Side-chain changes in a nanobody against a Pseudonocardiaceae regulatory protein

The target was a regulatory protein from Pseudonocardiaceae, or possibly one domain of it: MRLLIDTSRVQFQVSKVGPKTDQNGVQRMERNTNVPMWSVQLVAMDDSGAEVINVTVTAPQPPKVDVGTSVNAVELQAIPWAQNGKNGVAYRASEIKQVTASKSSSSAASS

The starting binder was a nanobody of 123 residues: EVQLVESGGRLVRTGGSLRLSCAASGFTVRTAATGWFRQAPGKEREVVAAIRPRTGLRWHADFVKGRFTISRDNAKNTVYLQMNSLKPEDTAVYYCAASRSRPIAIESQVDYWGQGTQVTVSS

In silico complex, binder last:
Amino acid sequence: MRLLIDTSRVQFQVSKVGPKTDQNGVQRMERNTNVPMWSVQLVAMDDSGAEVINVTVTAPQPPKVDVGTSVNAVELQAIPWAQNGKNGVAYRASEIKQVTASKSSSSAASS
Amino acid sequence: EVQLVESGGRLVRTGGSLRLSCAASGFTVRTAATGWFRQAPGKEREVVAAIRPRTGLRWHADFVKGRFTISRDNAKNTVYLQMNSLKPEDTAVYYCAASRSRPIAIESQVDYWGQGTQVTVSS
């Protein structure tokens, strides 16, 4: 079962980017495809507050995003897990894209 | 004391719409995880939709994609589930759920349950 996250009401900023590693520091790979896994820490913000989520992206290259920038998380999903009497929620996106800041069209009022 | 009181469940025809309400007391819905689960006869209770604590970040199970929408009204301390394009397989008891500390995606993450409201979708 997949839980589909509605991102339309929430802004994301990157707070950390790096390889997703195991307990020995070795980068994890997607099981059947052997594509590297990356961890992108996002600050999710709206009118109610902010929270941090860690989002896994599987891609051959690290996401091209800078810490402190706004991003879109494409196809963001919540994945519940339960193992050995513990449980939690993992987050996955197909892609994380830096938001290109749109320039104000009114800035053309040259002086 | 925490209470969750669901309302709005009834019999409706296939293709119809319902809105479920969950009035909360004893905590503030804005700062808690809230959500809806359902249990069909002979099945386990499963998450339908939830809103994370603090932010309004929310998710829906893929089997209700585009048909159900969770929302909340912070002023009324109430959580809603808008249900459109209802199908007979949506027939279940729908439960309001809350957690003070964790996001909600499975039963073991829920701290408080409502009594449930029956939704029946006829062919």

Positions are numbered sequentially along each chain, not by an antibody scheme. All structures and shifts in binding described here were computed from predicted interfaces, and none was measured.

The site lay mostly on target strands. Binder R58, H60 and D62 paired their backbones with target D6, L4 and R2, while binder L57 and W59, in the CDR2 loop, covered a largely nonpolar surface formed by target L3, I5, V10, A78, V89 and Y91. On one side, binder R52 and R54 made salt bridges to target E51. On the other, the binder's CDR3 loop met target P80, N87 and V89. Each candidate was compared with the baseline, meaning the best design so far, initially the starting binder.

The first candidate combined L to R at position 57 with A to L at position 105. It was predicted to bind far more weakly and was set aside. Binder L57 had rested against target I5 and V10, and binder A105 against target P80. The candidate could not be placed reliably on the target. A charge on a nonpolar patch or crowding beside the proline could each have been responsible.

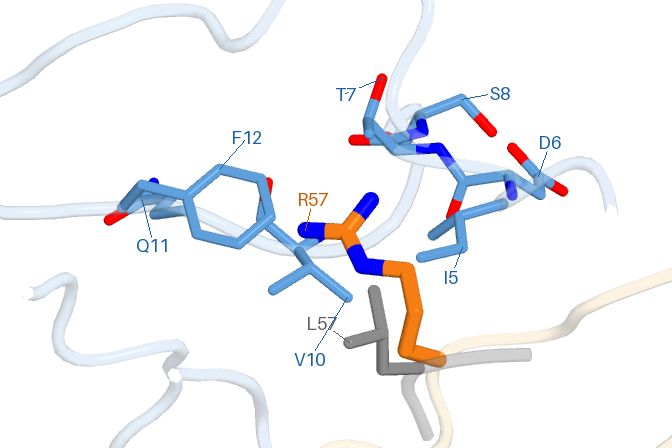
L to R at position 57, overlaid on the baseline pose near target I5 and V10, with the old side chain gray, the new one orange and target residues blue. These views use one predicted model apiece and draw its polar contacts as dashes; the text follows the consensus of the predictions, so the two can differ.

Changing G to I at position 56 gave much weaker predicted binding. The glycine had only grazed target D46, whereas isoleucine reached target A44, M45 and D46. However, binder T55 lost its packing against target A50 and E51, and binder R54 lost its salt bridge. Adding a branched side chain where there had been none probably displaced the neighbouring loop residues.

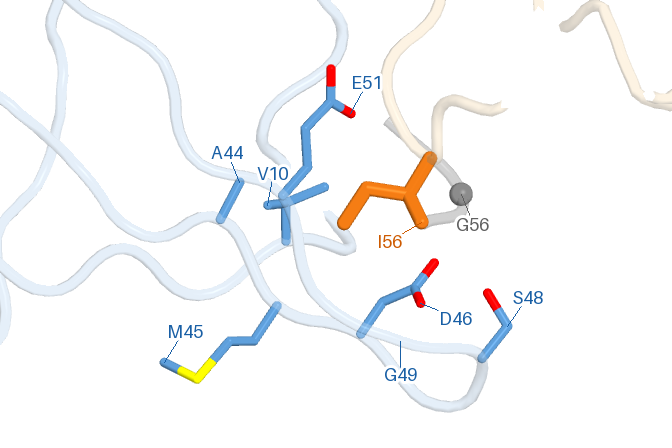
G to I at position 56, beside target A44, M45 and D46.

With R to K at position 54 and S to E at position 108, the nanobody was predicted to bind far more weakly. In the baseline, binder R54 had paired with target E51, and binder S108 had hydrogen bonded to target N87. Lysine kept the positive charge and glutamate added a negative one, but no dependable arrangement emerged to show which change did the harm.

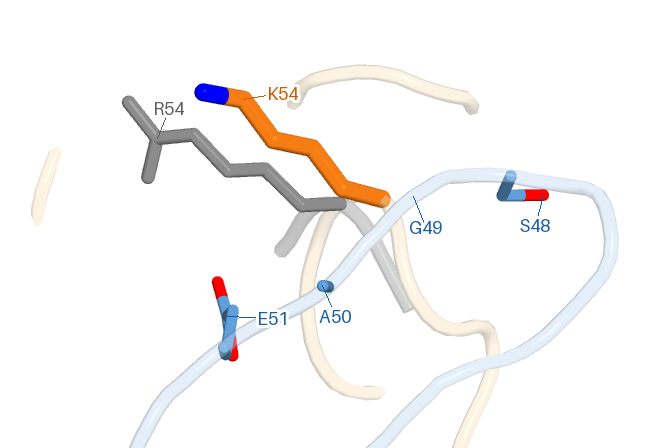
R to K at position 54, overlaid on the baseline pose near target A50 and E51.

Another pair, R to T at position 54 and R to P at position 58, also greatly weakened predicted binding, and its placement was uncertain. Threonine could not supply the salt bridge to target E51. Proline removed a positive charge near target R9, but it lacks a backbone NH and may have disrupted the pairing of binder R58 with target D6.

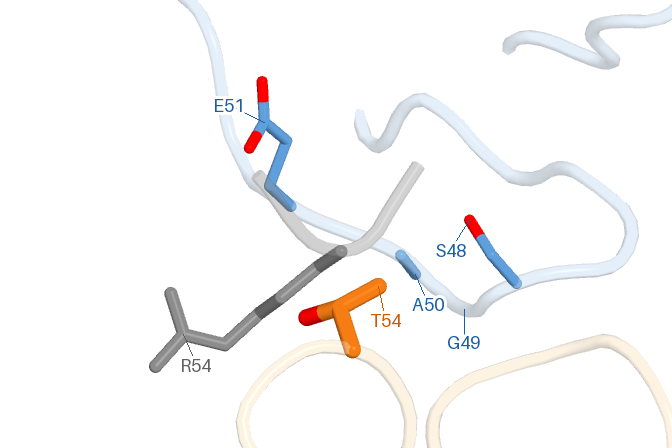
R to T at position 54, with target S48 through E51.

The next candidate carried R to K at position 102 and I to S at position 106. It was predicted to bind more tightly, and both changes entered the baseline. Binder R102 had scarcely reached target N87, whereas lysine lay against it and hydrogen bonded to both its side chain and backbone. Binder S106 kept the isoleucine's contact with target P80. Binder A105 also gained contact with target V89, although binder R54 lost its salt bridge. The lysine's bonds offered a plausible explanation, but neither change was tested alone.

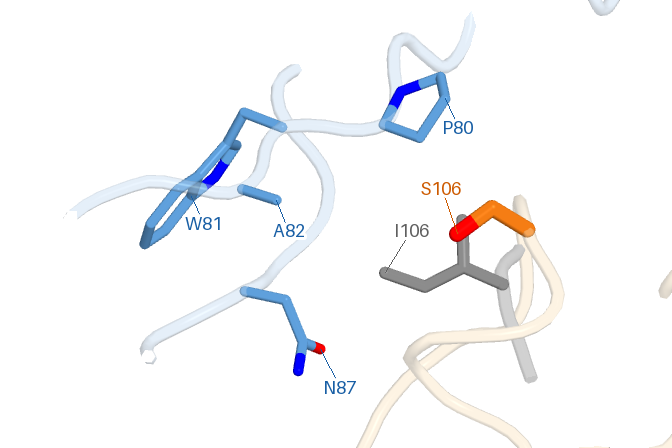
I to S at position 106, near target P80 and N87.

T to N at position 55 left predicted binding about the same and was not kept. Both side chains sat against target A50 and E51. Asparagine traded a hydrogen bond to target E51 for one to the backbone of target A44, and the salt bridge from binder R54 returned. One polar arrangement appeared to be worth about as much as the other.

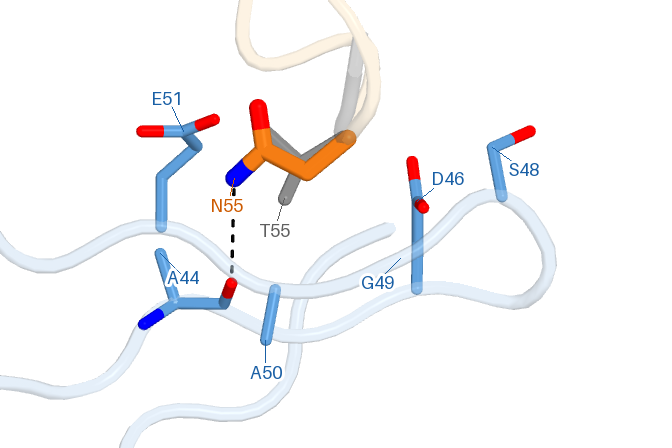
T to N at position 55, among target A44, A50 and E51.

Weaker binding was predicted for K to G at position 102 together with S to G at position 108. Both original residues had hydrogen bonded to target N87 and lain against it. Afterwards, binder G102 had no stable contact and G108 only brushed that asparagine. The lost interactions probably mattered, and the glycines may also have made the loop more flexible.

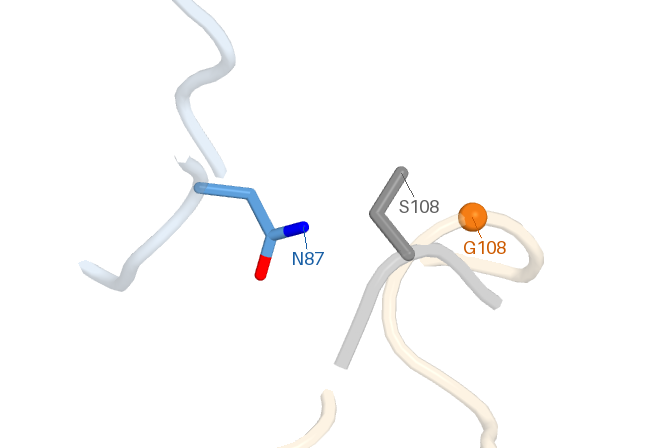
S to G at position 108, beside target N87.

A candidate with S to E at position 106 and S to T at position 108 was predicted to bind more weakly. Glutamate still met target P80, and threonine hydrogen bonded to target N87, though without the serine's backbone bond or packing. Binder Q109 lost its bond to target N87, and binder A105 left target V89, suggesting that the pair had disturbed the fit of the surrounding loop.

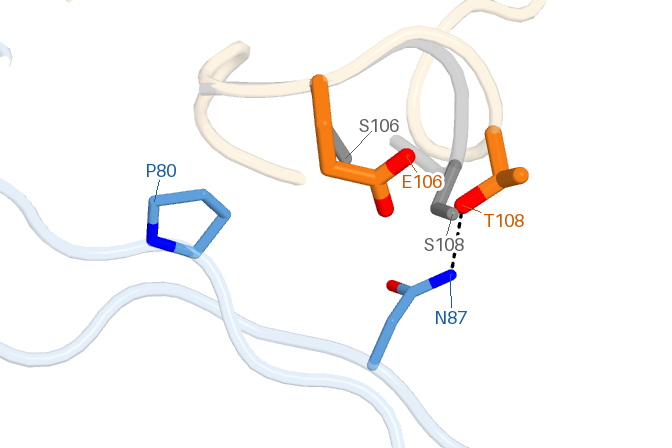
S to E at position 106 and S to T at position 108, with target P80 and N87.

Pairing K to Q at position 102 with S to F at position 106 made predicted binding much weaker. Glutamine gave up the lysine's hydrogen bonds to target N87, while phenylalanine extended from target P80 to W81 and A82. In the binder's framework, V47 lost target L3, and A61 and D62 lost target M1. Wider contact at one edge may have come at the expense of another.

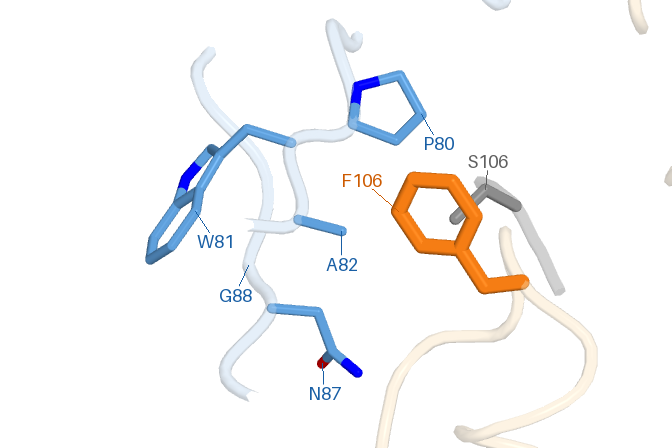
S to F at position 106, alongside target P80, W81 and A82.

With T to I at position 55, the candidate was predicted to bind more tightly and became the baseline. Isoleucine gave up the threonine's hydrogen bond to target E51, but stayed against target A50 and E51 and added D46. The backbone of binder G56 gained a hydrogen bond to target D46, and binder R54 regained its salt bridge. Because that bridge had also returned with asparagine, to no net benefit, the closer fit around target D46 was the likelier cause. Even acidic residues have carbon atoms that a nonpolar side chain can cover.

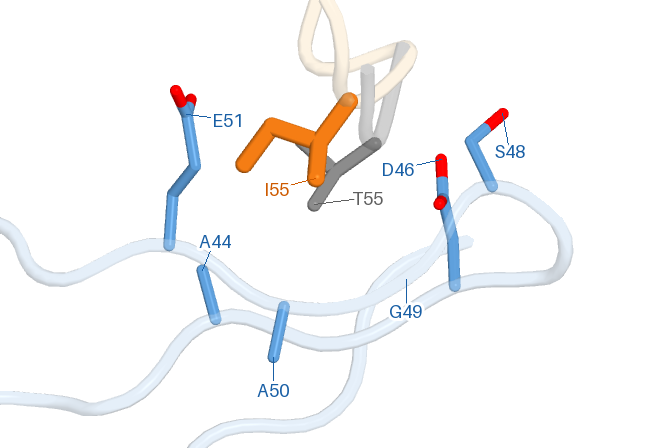
T to I at position 55, among target D46, A50 and E51.

A to F at position 105 was predicted to weaken binding greatly. Alanine had fitted against target P80 and V89, and phenylalanine kept both while reaching target L3. Yet binder W59 lost target Y91, and binder A61 and D62 lost target M1. The ring probably needed more room than the site offered and pushed other parts of the interface apart.

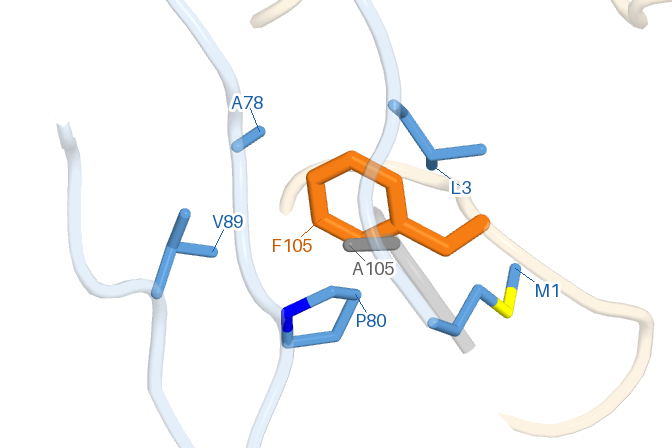
A to F at position 105, near target L3, P80 and V89.

For A to R at position 105, the prediction was again much weaker binding. No trustworthy pose showed what replaced the alanine's contacts with target P80 and V89. Taken with phenylalanine and the earlier leucine-containing pair, the result suggested a size limit, with arginine's charge a possible further burden in nonpolar surroundings.

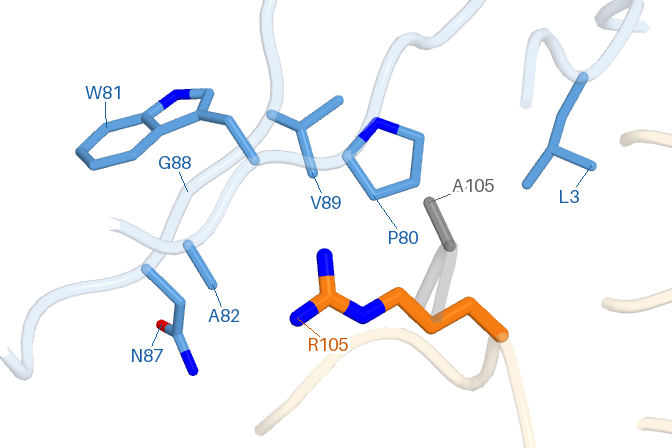
A to R at position 105, with target P80, N87 and V89.

T to M at position 34 was then combined with Q to H at position 109. This candidate was predicted to bind more tightly, and both changes were carried forward. Histidine kept the glutamine's hydrogen bond to the backbone of target G88 and, in place of a bond to target N87, settled against target P80, N87 and G88. Binder S108 exchanged its packing against target N87 for an added hydrogen bond. The flat ring may have suited this surface. Binder position 34, in CDR1, made no lasting target contact before or after, but an indirect contribution could not be excluded.

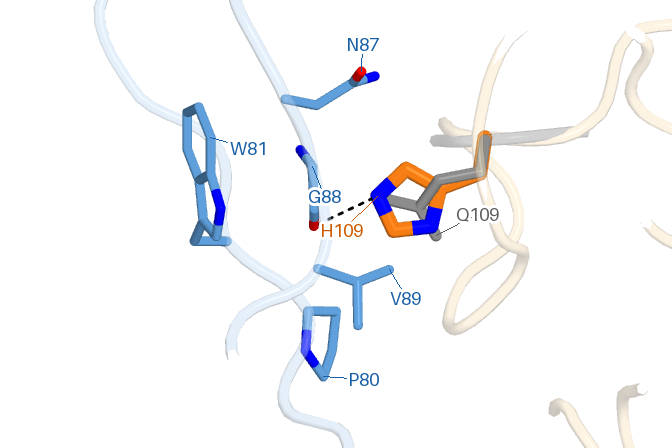
Q to H at position 109, beside target P80, N87 and G88.

Predicted binding became far weaker with K to W at position 102. The lysine's hydrogen bonds to target N87 gave way to contact between tryptophan and target V89, and the nanobody shifted on the target. Binder V47 lost target M1 and L3, and binder W59 lost target I5. New contacts from binder R30 and I55 apparently did not compensate.

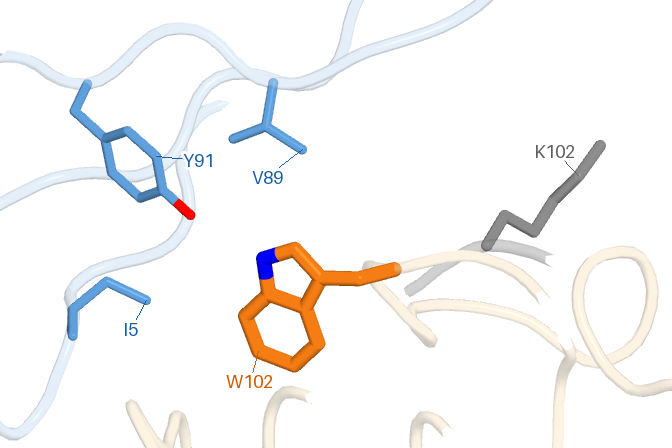
K to W at position 102, with the old binder overlaid on the new pose near target I5, V89 and Y91.

The candidate bearing I to E at position 55 and I to T at position 104 was predicted to bind much more weakly. Binder I55 had lain against target D46, A50 and E51, while binder I104 had only skimmed target V89. Repulsion between glutamate and the acidic target residues was a reasonable suspicion, but the new contacts could not be established and the threonine may have contributed.

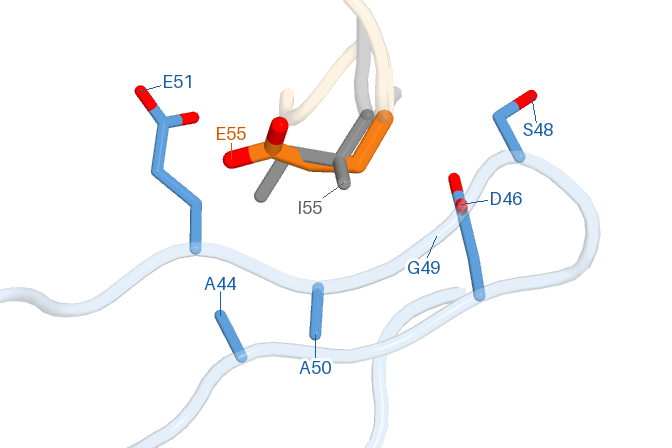
I to E at position 55, overlaid on the baseline pose near target D46, A50 and E51.

W to D at position 59 produced far weaker predicted binding. Tryptophan had spanned target L3, I5, A78 and Y91, of which aspartate reached only L3 and I5. Binder A61 and D62 also lost touch with target M1. A short, charged side chain probably covered too little of this patch and was costly to remove from water.

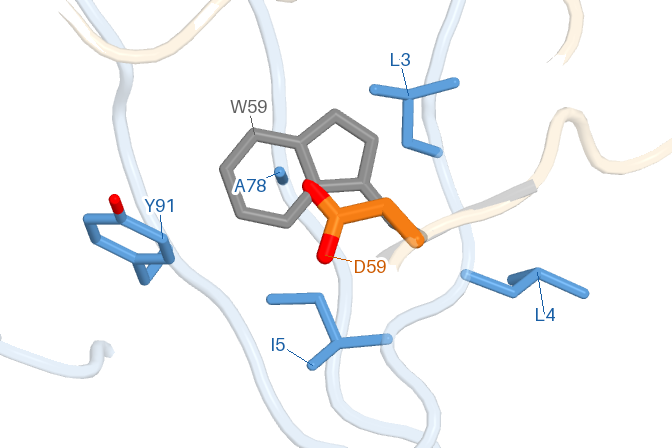
W to D at position 59, among target L3, I5, A78 and Y91.

After L to V at position 57, the nanobody was predicted to bind more weakly. Leucine had sat firmly against target I5 and V10, which valine hardly reached. The bond from binder G56 to target D46 disappeared, as did the contact of binder P103 with target V89. Both side chains are nonpolar, so length and shape seemed to matter here.

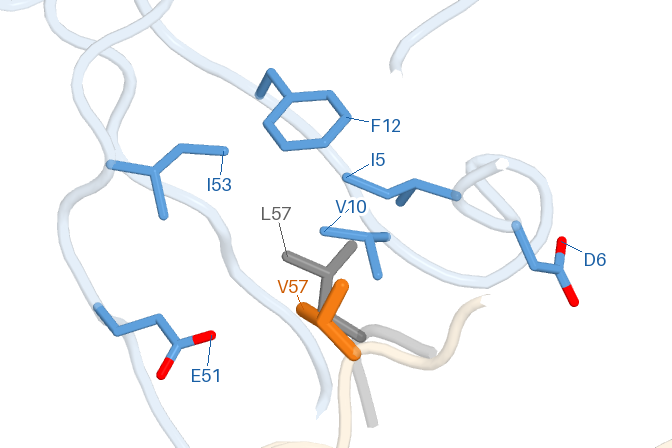
L to V at position 57, near target I5, V10 and E51.

Together, I to Y at position 55 and H to A at position 109 weakened predicted binding. Tyrosine kept target A50 and E51 but met G49 instead of D46, and binder G56 lost its backbone bond. Alanine retained only a faint touch on target N87, giving up the histidine's packing and its bond to target G88. Either loss could have explained the result.

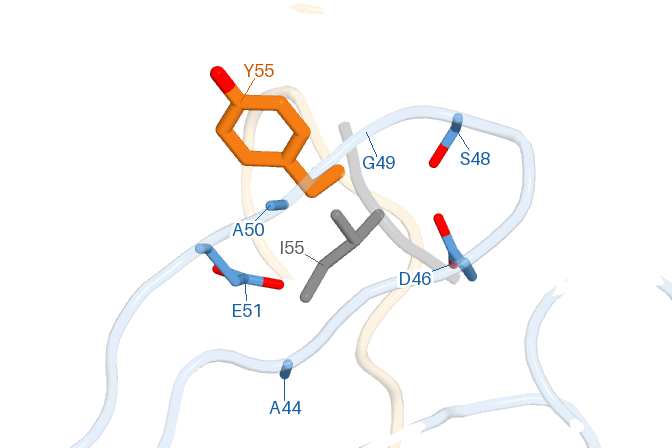
I to Y at position 55, with target D46, G49, A50 and E51.

The best design overall carried T to M at position 34, T to I at position 55, R to K at position 102, I to S at position 106 and Q to H at position 109. It was predicted to bind far more tightly than the starting nanobody, and its interface was modelled with confidence.

Its sequence was: EVQLVESGGRLVRTGGSLRLSCAASGFTVRTAAMGWFRQAPGKEREVVAAIRPRIGLRWHADFVKGRFTISRDNAKNTVYLQMNSLKPEDTAVYYCAASRSKPIASESHVDYWGQGTQVTVSS

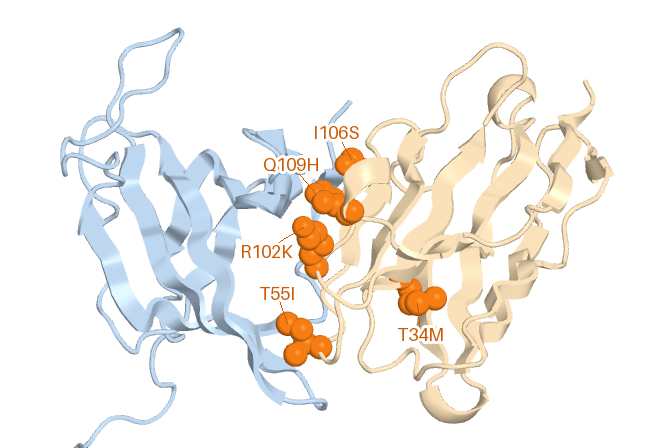
The whole final complex, with the target pale blue, the binder pale orange and the side chains that differ from the start as orange spheres.

Against this target, the predictions favored a binder that paired its backbone at positions 58, 60 and 62 with target D6, L4 and R2, and covered the adjacent nonpolar surface with leucine at 57 and tryptophan at 59. Near target D46 and E51, they preferred isoleucine at binder position 55 to small polar residues, with binder R52 supplying a salt bridge. In CDR3, they favored a small alanine at 105 against target P80 and V89, and combinations that placed serine at 106, hydrogen-bonding lysine and serine at 102 and 108 beside target N87, and histidine at 109 against target P80 and G88.

The predictions disfavored bulk at binder positions 56 and 105, tryptophan at 102, a shorter side chain at 57 and a small acid at 59. Paired changes also cautioned, less directly, against an acid at 55, a charge at 57, proline at 58 and stripping side chains from CDR3. Added local contact tended to accompany tighter predicted binding only when the rest of the interface, including the framework's hold on target M1 and L3, stayed largely in place.